The target is a Cyanovirin-N domain-containing protein from Aspergillus.

Target sequence: MSFSQSSFNITLENRGGKIFLSCEAESESGNVRYTEIELDEKIGNNGGFFGPGSNFTQTARNVQLEFDGHVPCLKAEFQMSSGNYRDRMESINLDEYIGNDNGNLVWNV

Starting nanobody sequence: QVQLQESGGGLVQAGSSLRLACAATGSTSSIYSMGWYRQAPGKQRGMVAIIRSDGSTAYADSVKGRFTISRDNAKNTVYLQMNSLKPEDTATYYCHANSLRISFSGSGGGQYWGQGTQVTVSS

The predicted pose of the binder on its target:
Amino acid sequence: MSFSQSSFNITLENRGGKIFLSCEAESESGNVRYTEIELDEKIGNNGGFFGPGSNFTQTARNVQLEFDGHVPCLKAEFQMSSGNYRDRMESINLDEYIGNDNGNLVWNV
Amino acid sequence: QVQLQESGGGLVQAGSSLRLACAATGSTSSIYSMGWYRQAPGKQRGMVAIIRSDGSTAYADSVKGRFTISRDNAKNTVYLQMNSLKPEDTATYYCHANSLRISFSGSGGGQYWGQGTQVTVSS
């Protein structure tokens, strides 16, 4: 199930040039704990779009987290093979790909 | 673009109450959530309480049942009512806010911190 429904203070962190999603997530016991997951681990730039892969930040700019209601959307402008950036912001719904497992952010593959 | 100002800290005896306030100014319509963090000397800053724009709340286990977070939307102010204070609650308390849009680049735009207010609880 989506992580956002059981998580607070959802934000982005820069760690060594890698982007992490972080939050205070509820455990099964109802306690809240800090957790983070490296978005660069499984997200890539697939032909100018978000897709499976890694290190999407290496060819992205204007990376943002934006809430549509309570839905955390990751957004970025991607560089194409030509070297030019696409003329629009791409968006991915992180709730489709990330879950909360007992207070730990995990990938929902 | 958002500024946070804390108030209400002080020195009290164990068992007393205090009420902290955090007033937000600037581009406050974009604020998604607000909350309180605290840091005691030699410790990492830790979450105390968070309130989202939909009114949902979360608390650190150590303060549940003693602390209550609330928000006055008309004043763009959040409050932390701290009851049954213990010496272990002694810390600098920081107000924190997230906006609806958080940028990865730069200074971490969309996250905001106050200057902090000291709470000291003597035994």

Every effect reported here rests on how a structure prediction model rates the interface, so structures and outcomes alike are computed rather than measured.

## Mutant 1: R52→Y, S53→L, R101→K

The first mutant combines R52→Y and S53→L in the nanobody's CDR2 with R101→K in CDR3, and is predicted to be strongly deleterious. In the starting design, R52 hydrogen-bonds to the target backbone at S4 and S7 and rests against F8. S53 grazes target H70, and R101 hydrogen-bonds to target Q64. The mutant cannot be placed reliably on the target, and no single substitution can be blamed. The starting design remains the running best.

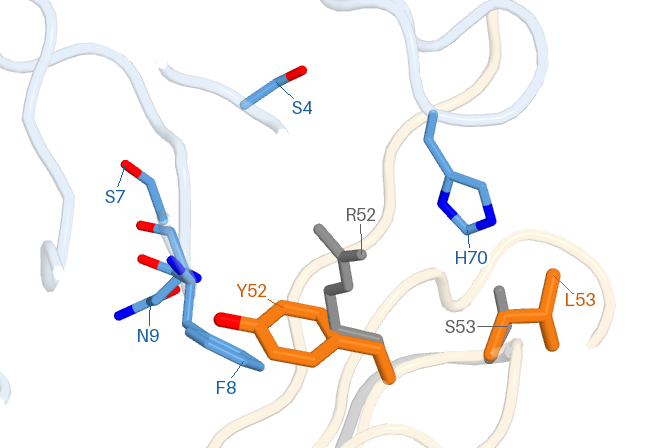
R52→Y and S53→L overlaid on the earlier pose near target S4, S7, F8 and H70, with old side chains gray, new ones orange and target residues blue. Dashes in these pictures mark polar contacts in a single prediction; the description keeps to bonds found in a majority of the models.

## Mutant 2: I102→V

With I102→V in CDR3, the nanobody is expected to be a weaker binder. Isoleucine sits against target T11 and L65 while its backbone hydrogen-bonds to that of L65. Valine, one carbon smaller, keeps the backbone bond but loses both side-chain contacts, which suggests that filling this space matters. I102 stays.

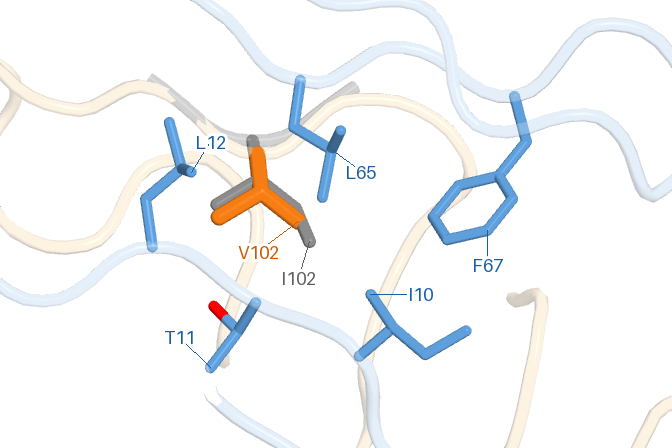
I102→V beside target T11, L12 and L65.

## Mutant 3: F104→P

Further along CDR3, F104→P is predicted to be highly deleterious and is dropped. The phenylalanine lies among target L12, N14, I19 and V63, and shares a backbone hydrogen bond with V63. No dependable complex emerges for the mutant. Proline has neither an aromatic ring nor a backbone NH, so it plausibly disturbs both the packing and the backbone pairing.

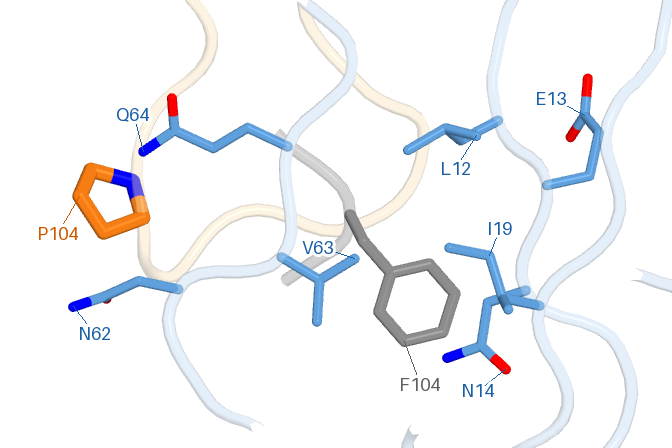
F104→P overlaid on the earlier pose, among target L12, N14, I19 and V63.

## Mutant 4: N98→L

The CDR3 substitution N98→L is expected to give a much weaker binder. Asparagine hydrogen-bonds to target N9, which the similarly sized but nonpolar leucine side chain cannot do. Leaving N9 short of a partner may be the cost in this design, though the mutant's placement is too uncertain to confirm it. The running best keeps N98.

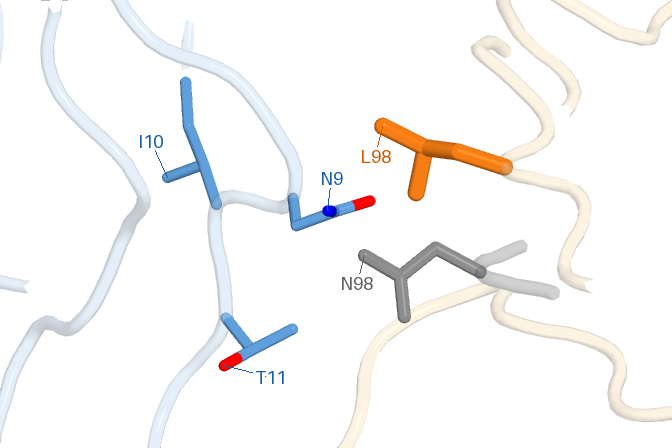
N98→L next to target N9, I10 and T11.

## Mutant 5: D54→E, S56→Y, A58→R

Together, D54→E, S56→Y and A58→R in CDR2 are predicted to be strongly deleterious. Beforehand, D54 touches target H70, while A58 and, marginally, S56 touch target F8. All three replacements are larger, so crowding is one possibility, but there is no trustworthy complex in which to check. None is carried forward.

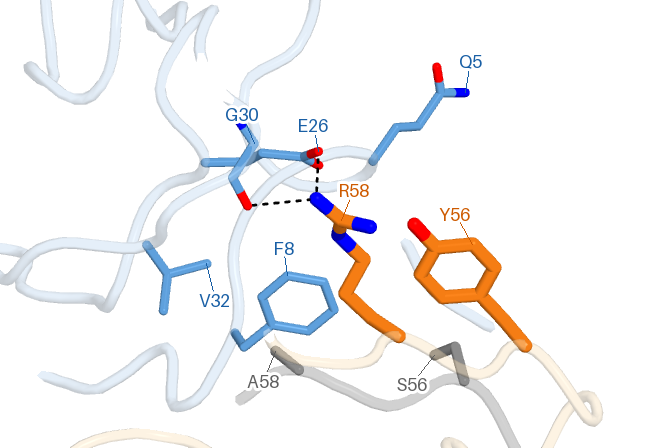
A58→R and S56→Y near target Q5, F8, E26 and V32.

## Mutant 6: R52→G

On its own, R52→G in CDR2 yields what is expected to be a far weaker binder, and it is discarded. Glycine removes the whole side chain that reaches target S4, S7 and F8, and the nanobody no longer docks convincingly. The lost contacts, a more flexible loop, or both could be responsible.

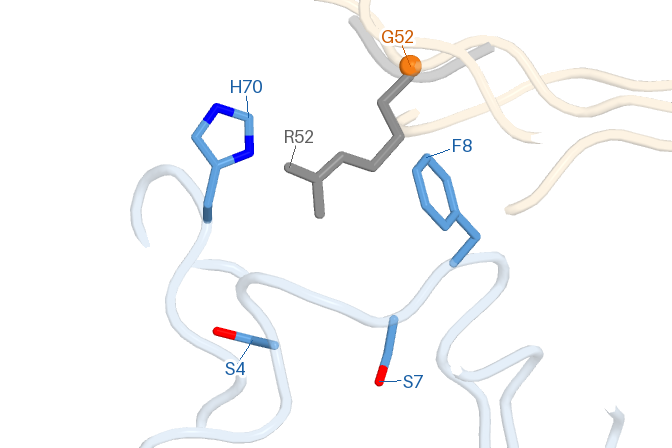
R52→G overlaid on the earlier pose, with target S4, S7, F8 and H70.

## Mutant 7: R52→T, R101→K, F104→Y

Combining R52→T in CDR2 with R101→K and F104→Y in CDR3 is predicted to be neutral. T52 gives up the hydrogen bonds to target S4 and S7 but, unlike glycine, has a side chain to lay against F8. K101 loses the bond to target Q64 while touching both Q64 and E66. Y104 keeps the backbone pairing with target V63, trades contact with L12 for E13, and hydrogen-bonds to N14. Elsewhere, binder Y37 loses its bond to target E24.

Gains may be offsetting losses, but the bonds to S4 and S7 look dispensable here. The running best is unchanged.

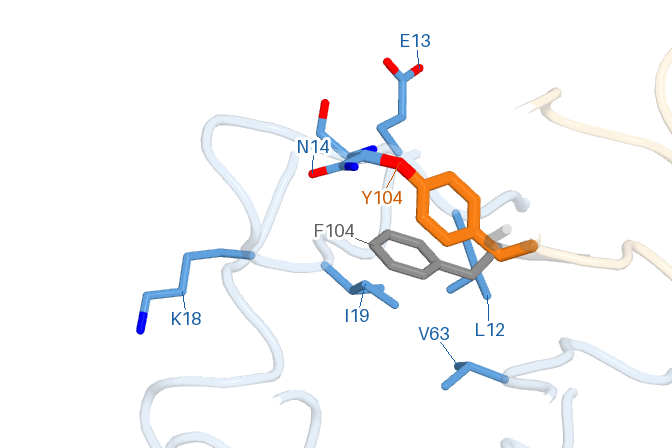
F104→Y among target E13, N14, I19 and V63.

## Mutant 8: I102→A

I102→A in CDR3 is predicted to be severely deleterious, leaving no reliable binding arrangement. Alanine retains only a methyl group where isoleucine reaches target T11 and L65. From isoleucine to valine to alanine, the prediction worsens as the side chain shrinks, pointing to lost nonpolar packing as the likely cause. Isoleucine is retained.

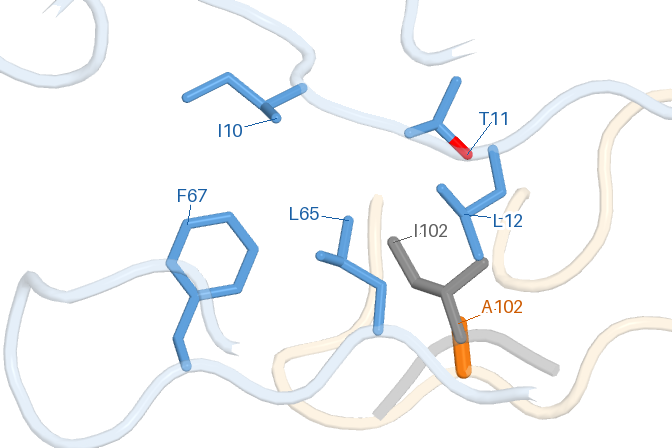
I102→A facing target T11, L12 and L65.

## Mutant 9: R101→V, I102→Y, S103→Y

Three consecutive CDR3 substitutions, R101→V, I102→Y and S103→Y, are expected to make a much weaker binder and are not kept. The original stretch follows the target's V63 to L65 segment, with R101 bonded to Q64, I102 paired with L65, and S103 brushing V63 and Q64. The new contacts cannot be read with confidence. Tyrosine may be too bulky at 102, although the other substitutions could contribute too.

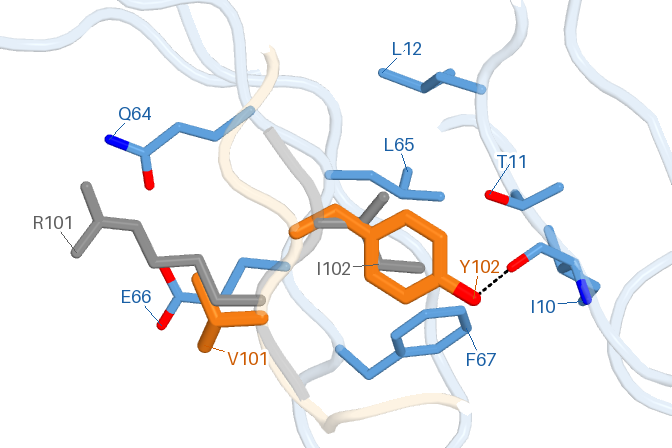
I102→Y and R101→V alongside target T11, Q64, L65 and E66.

## Mutant 10: S53→D, S56→R, L100→K

S53→D and S56→R in CDR2, joined by L100→K in CDR3, are predicted to be beneficial. Both serines only skim the target. D53 now hydrogen-bonds to target H70, which loses its bond to binder Y32, while the long R56 side chain bonds to the backbone of target Q5 and lies against F8. K100 keeps the backbone pairing that leucine makes with target F67.

The new CDR2 contacts offer a plausible explanation, but no substitution is tested alone. All three enter the new running best.

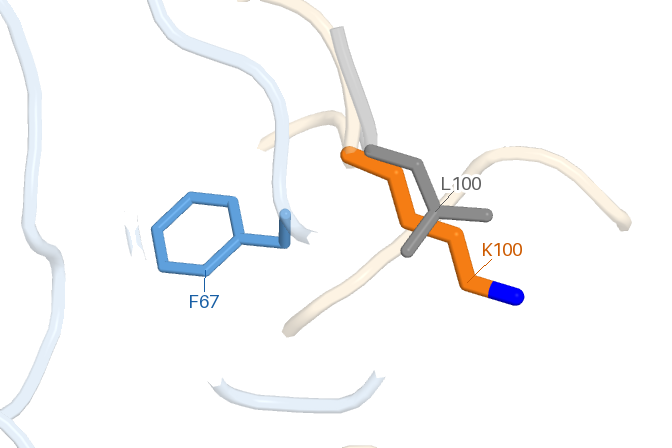
L100→K beside target F67.

## Mutant 11: Y32→F

In CDR1, Y32→F is predicted to be neutral. Either ring rests against target F67 and H70. The tyrosine has already lost its hydrogen bond to H70 in the running best, which probably explains why removing its hydroxyl costs so little. The substitution is not adopted.

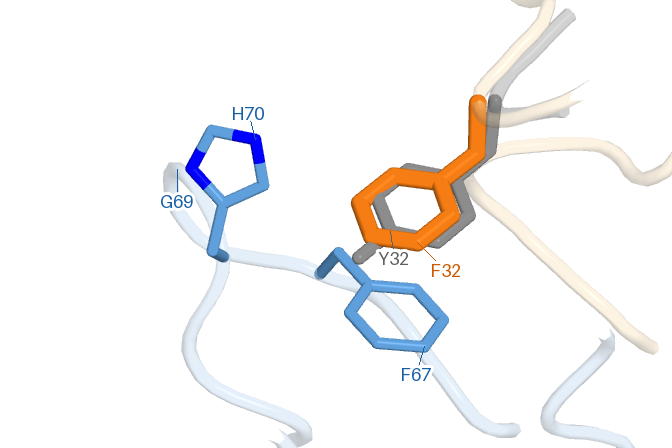
Y32→F near target F67, G69 and H70.

## Mutant 12: R56→Y, K100→Y, I102→Y

A far weaker binder is expected from R56→Y in CDR2 with K100→Y and I102→Y in CDR3. These replace the arginine that reaches target Q5 and F8, along with two residues whose backbones pair with target F67 and L65. The mutant has no well-defined position on the target and is set aside. It shares I102→Y with mutant 9, adding to the suspicion that a large ring fits poorly there without proving it.

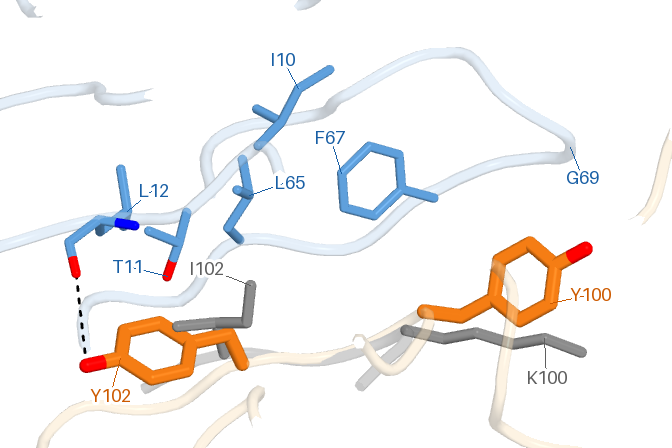
I102→Y and K100→Y by target T11, L65 and F67.

## Mutant 13: I50→F

The CDR2 substitution I50→F is predicted to be deleterious. Phenylalanine keeps isoleucine's contacts with target F8 and E24 and adds one with N9. However, binder N98 loses its hydrogen bond to N9, and binder R101 no longer packs against target Q64. The ring may be nudging the interface out of its preferred fit, so an extra contact need not be a gain. I50 stays.

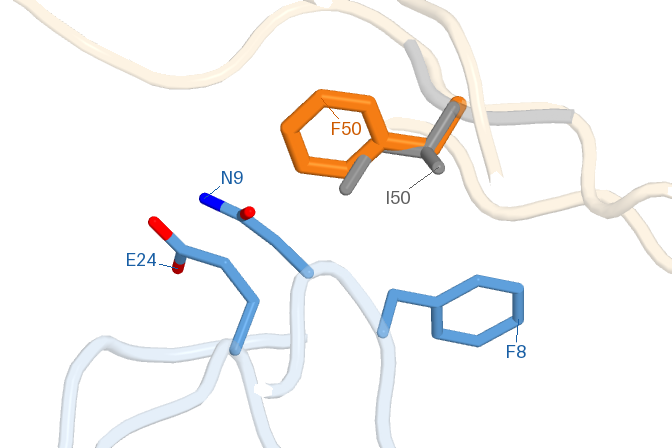
I50→F against target F8, N9 and E24.

## Mutant 14: S105→D

With S105→D in CDR3, the nanobody is expected to be a stronger binder, and this becomes the running best. Serine lightly touches target N62 and V63, whereas aspartate makes no consistent contact at all. The visible changes are around target N9, which gains a hydrogen bond from binder S33 and packing from binder I50 while losing its bond to binder N98. The effect may be indirect, since the contacts at 105 do not explain it.

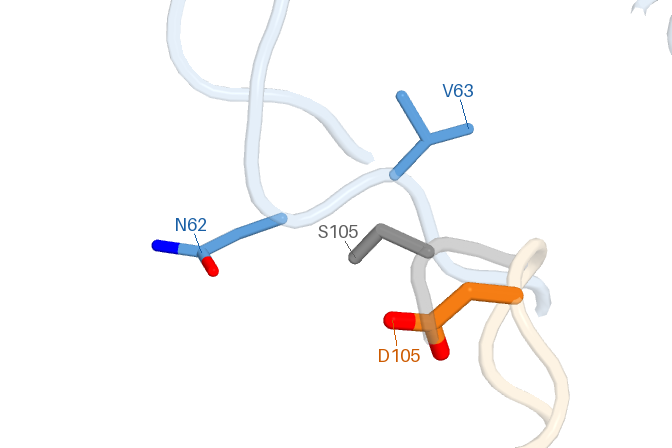
S105→D near target N62 and V63.

## Mutant 15: R52→K

Exchanging one positive CDR2 residue for another, R52→K is predicted to be neutral. Lysine preserves the bonds to the target backbone at S4 and S7 and the contact with F8, but lacks the bond that arginine now makes to H70. Binder Y32 also loses touch with H70, while binder F104 picks up target T57. Lysine seems to cover most of arginine's role, and R52 remains in the running best.

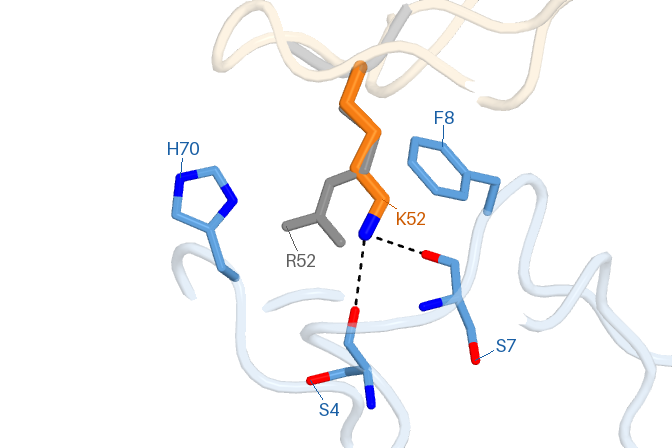
R52→K with target S4, S7, F8 and H70.

## Mutant 16: Y32→W, D54→I, I102→L

One substitution in each CDR, Y32→W, D54→I and I102→L, makes a set that is predicted to be strongly deleterious. Y32 and D54 both border target H70, and I102 fits against target T11 and L65. Tryptophan adds bulk, isoleucine removes a charge, and leucine moves a branch point. Without a credible complex these effects cannot be separated, and all three are dropped.

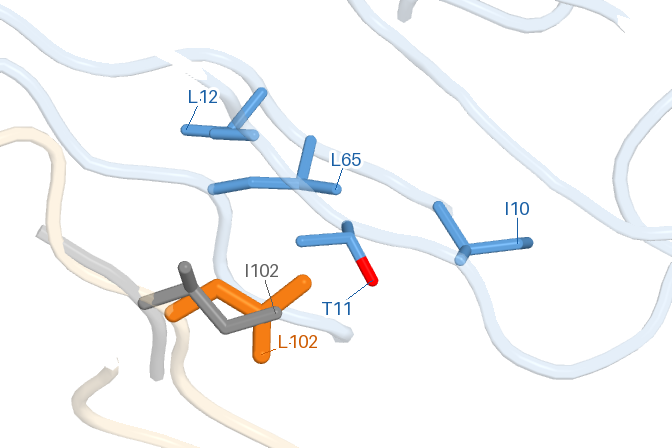
I102→L next to target I10, T11, L12 and L65.

## Mutant 17: Y32→L, A58→L, Q111→R

Again spanning all three CDRs, Y32→L, A58→L and Q111→R are predicted to be beneficial. L32 maintains contact with target F67 and H70 without an aromatic ring. L58 extends beyond alanine's contact with target F8 to reach E26 and V32. R111 stays against target T11, replaces glutamine's hydrogen bond to E13 with a salt bridge, and bonds to the backbone of L12.

Elsewhere, binder R56 gains a salt bridge with target E26. Binder R52 leans on target H70 and releases S4 and S7, and binder I102 loses its side-chain contact with target L65. Broader packing and better charge pairing probably outweigh the losses, though the credit belongs to the set. This is the new running best.

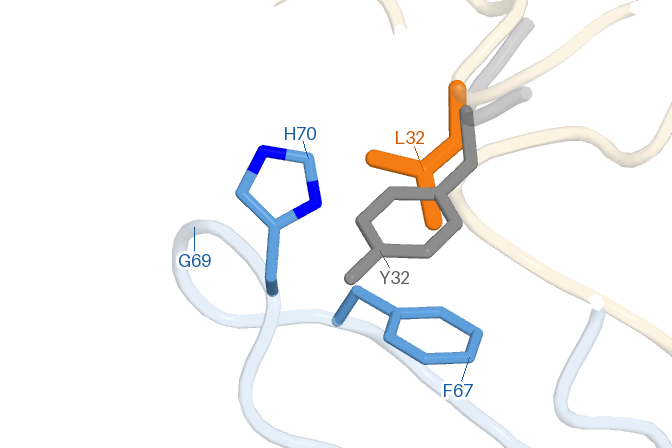
Y32→L beside target F67, G69 and H70.

## Mutant 18: R52→K, N98→L, F104→P

R52→K in CDR2, with N98→L and F104→P in CDR3, is expected to produce a weaker binder and is not kept. K52 holds on to target F8 and swaps contact with H70 for a bond to the S7 backbone. L98 settles against target N9. P104 still touches target I19 and V63, but its backbone bond moves from V63 to N14. Binder R56 loses its salt bridge to target E26, and binder R101 its hydrogen bond to target Q64.

The penalty is milder than either CDR3 substitution causes alone in the starting design. Perhaps the improved interface cushions them, especially as N98 no longer has a bond to N9 to lose.

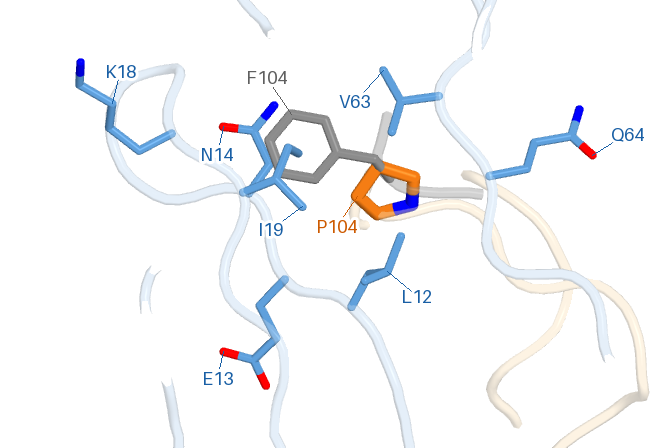
F104→P among target L12, N14, I19 and V63.

## Mutant 19: F104→W

Enlarging the CDR3 ring with F104→W is predicted to be neutral. Tryptophan retains the backbone pairing with target V63, adds contacts with L12, G17 and T57, and hydrogen-bonds to the backbone of E13. The site appears roomy enough for different aromatic residues, though the contacts do not reveal why the additions bring no gain. F104 stays.

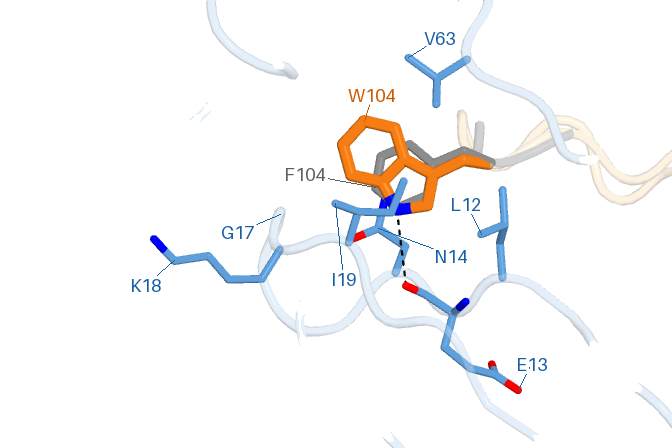
F104→W surrounded by target L12, E13, N14, G17, I19 and V63.

## The final design and what the predictions favor

The overall best is mutant 17, which is expected to be a much stronger binder than the starting nanobody. It carries Y32→L, S53→D, S56→R, A58→L, L100→K, S105→D and Q111→R.

Final sequence: QVQLQESGGGLVQAGSSLRLACAATGSTSSILSMGWYRQAPGKQRGMVAIIRDDGRTLYADSVKGRFTISRDNAKNTVYLQMNSLKPEDTATYYCHANSKRISFDGSGGGRYWGQGTQVTVSS

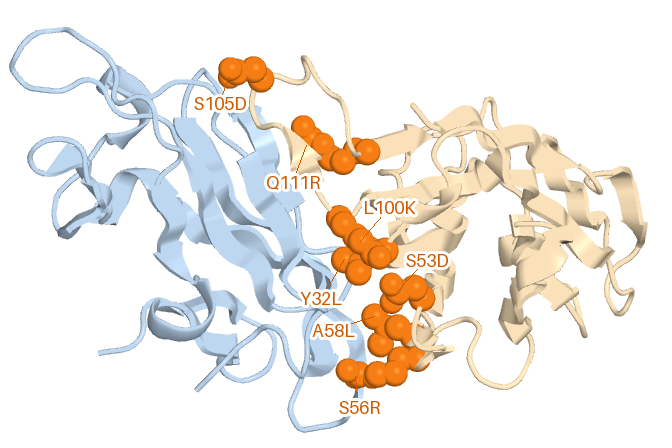
The whole final complex, with the target pale blue, the binder pale orange and side chains that differ from the start as orange spheres.

The predictions favor a CDR3 whose backbone at positions 100, 102 and 104 pairs with target F67, L65 and V63. Isoleucine is the preferred residue among those tried at 102, while 104 suits an aromatic ring near target N14 and I19. Aspartate helps at 105 despite having no lasting contact of its own.

CDR2 does best when it surrounds target F8, with isoleucine at 50 and a side chain at 52, such as arginine or lysine, that reaches the ring. The favored combinations add leucine at 58, aspartate at 53 to bond with target H70, and arginines at 56 and 111 opposite target E26 and E13. Position 32 appears to need only a nonpolar surface against target F67 and H70. Target N9 keeps polar partners, which in the final design are binder S33, Y37 and H96.

The predictions argue against shrinking 102, and against proline at 104, glycine at 52, phenylalanine at 50 and leucine at 98, particularly when N98 is bonded to the target. Tyrosine and leucine at 102 also deserve caution, although they appear only alongside other substitutions.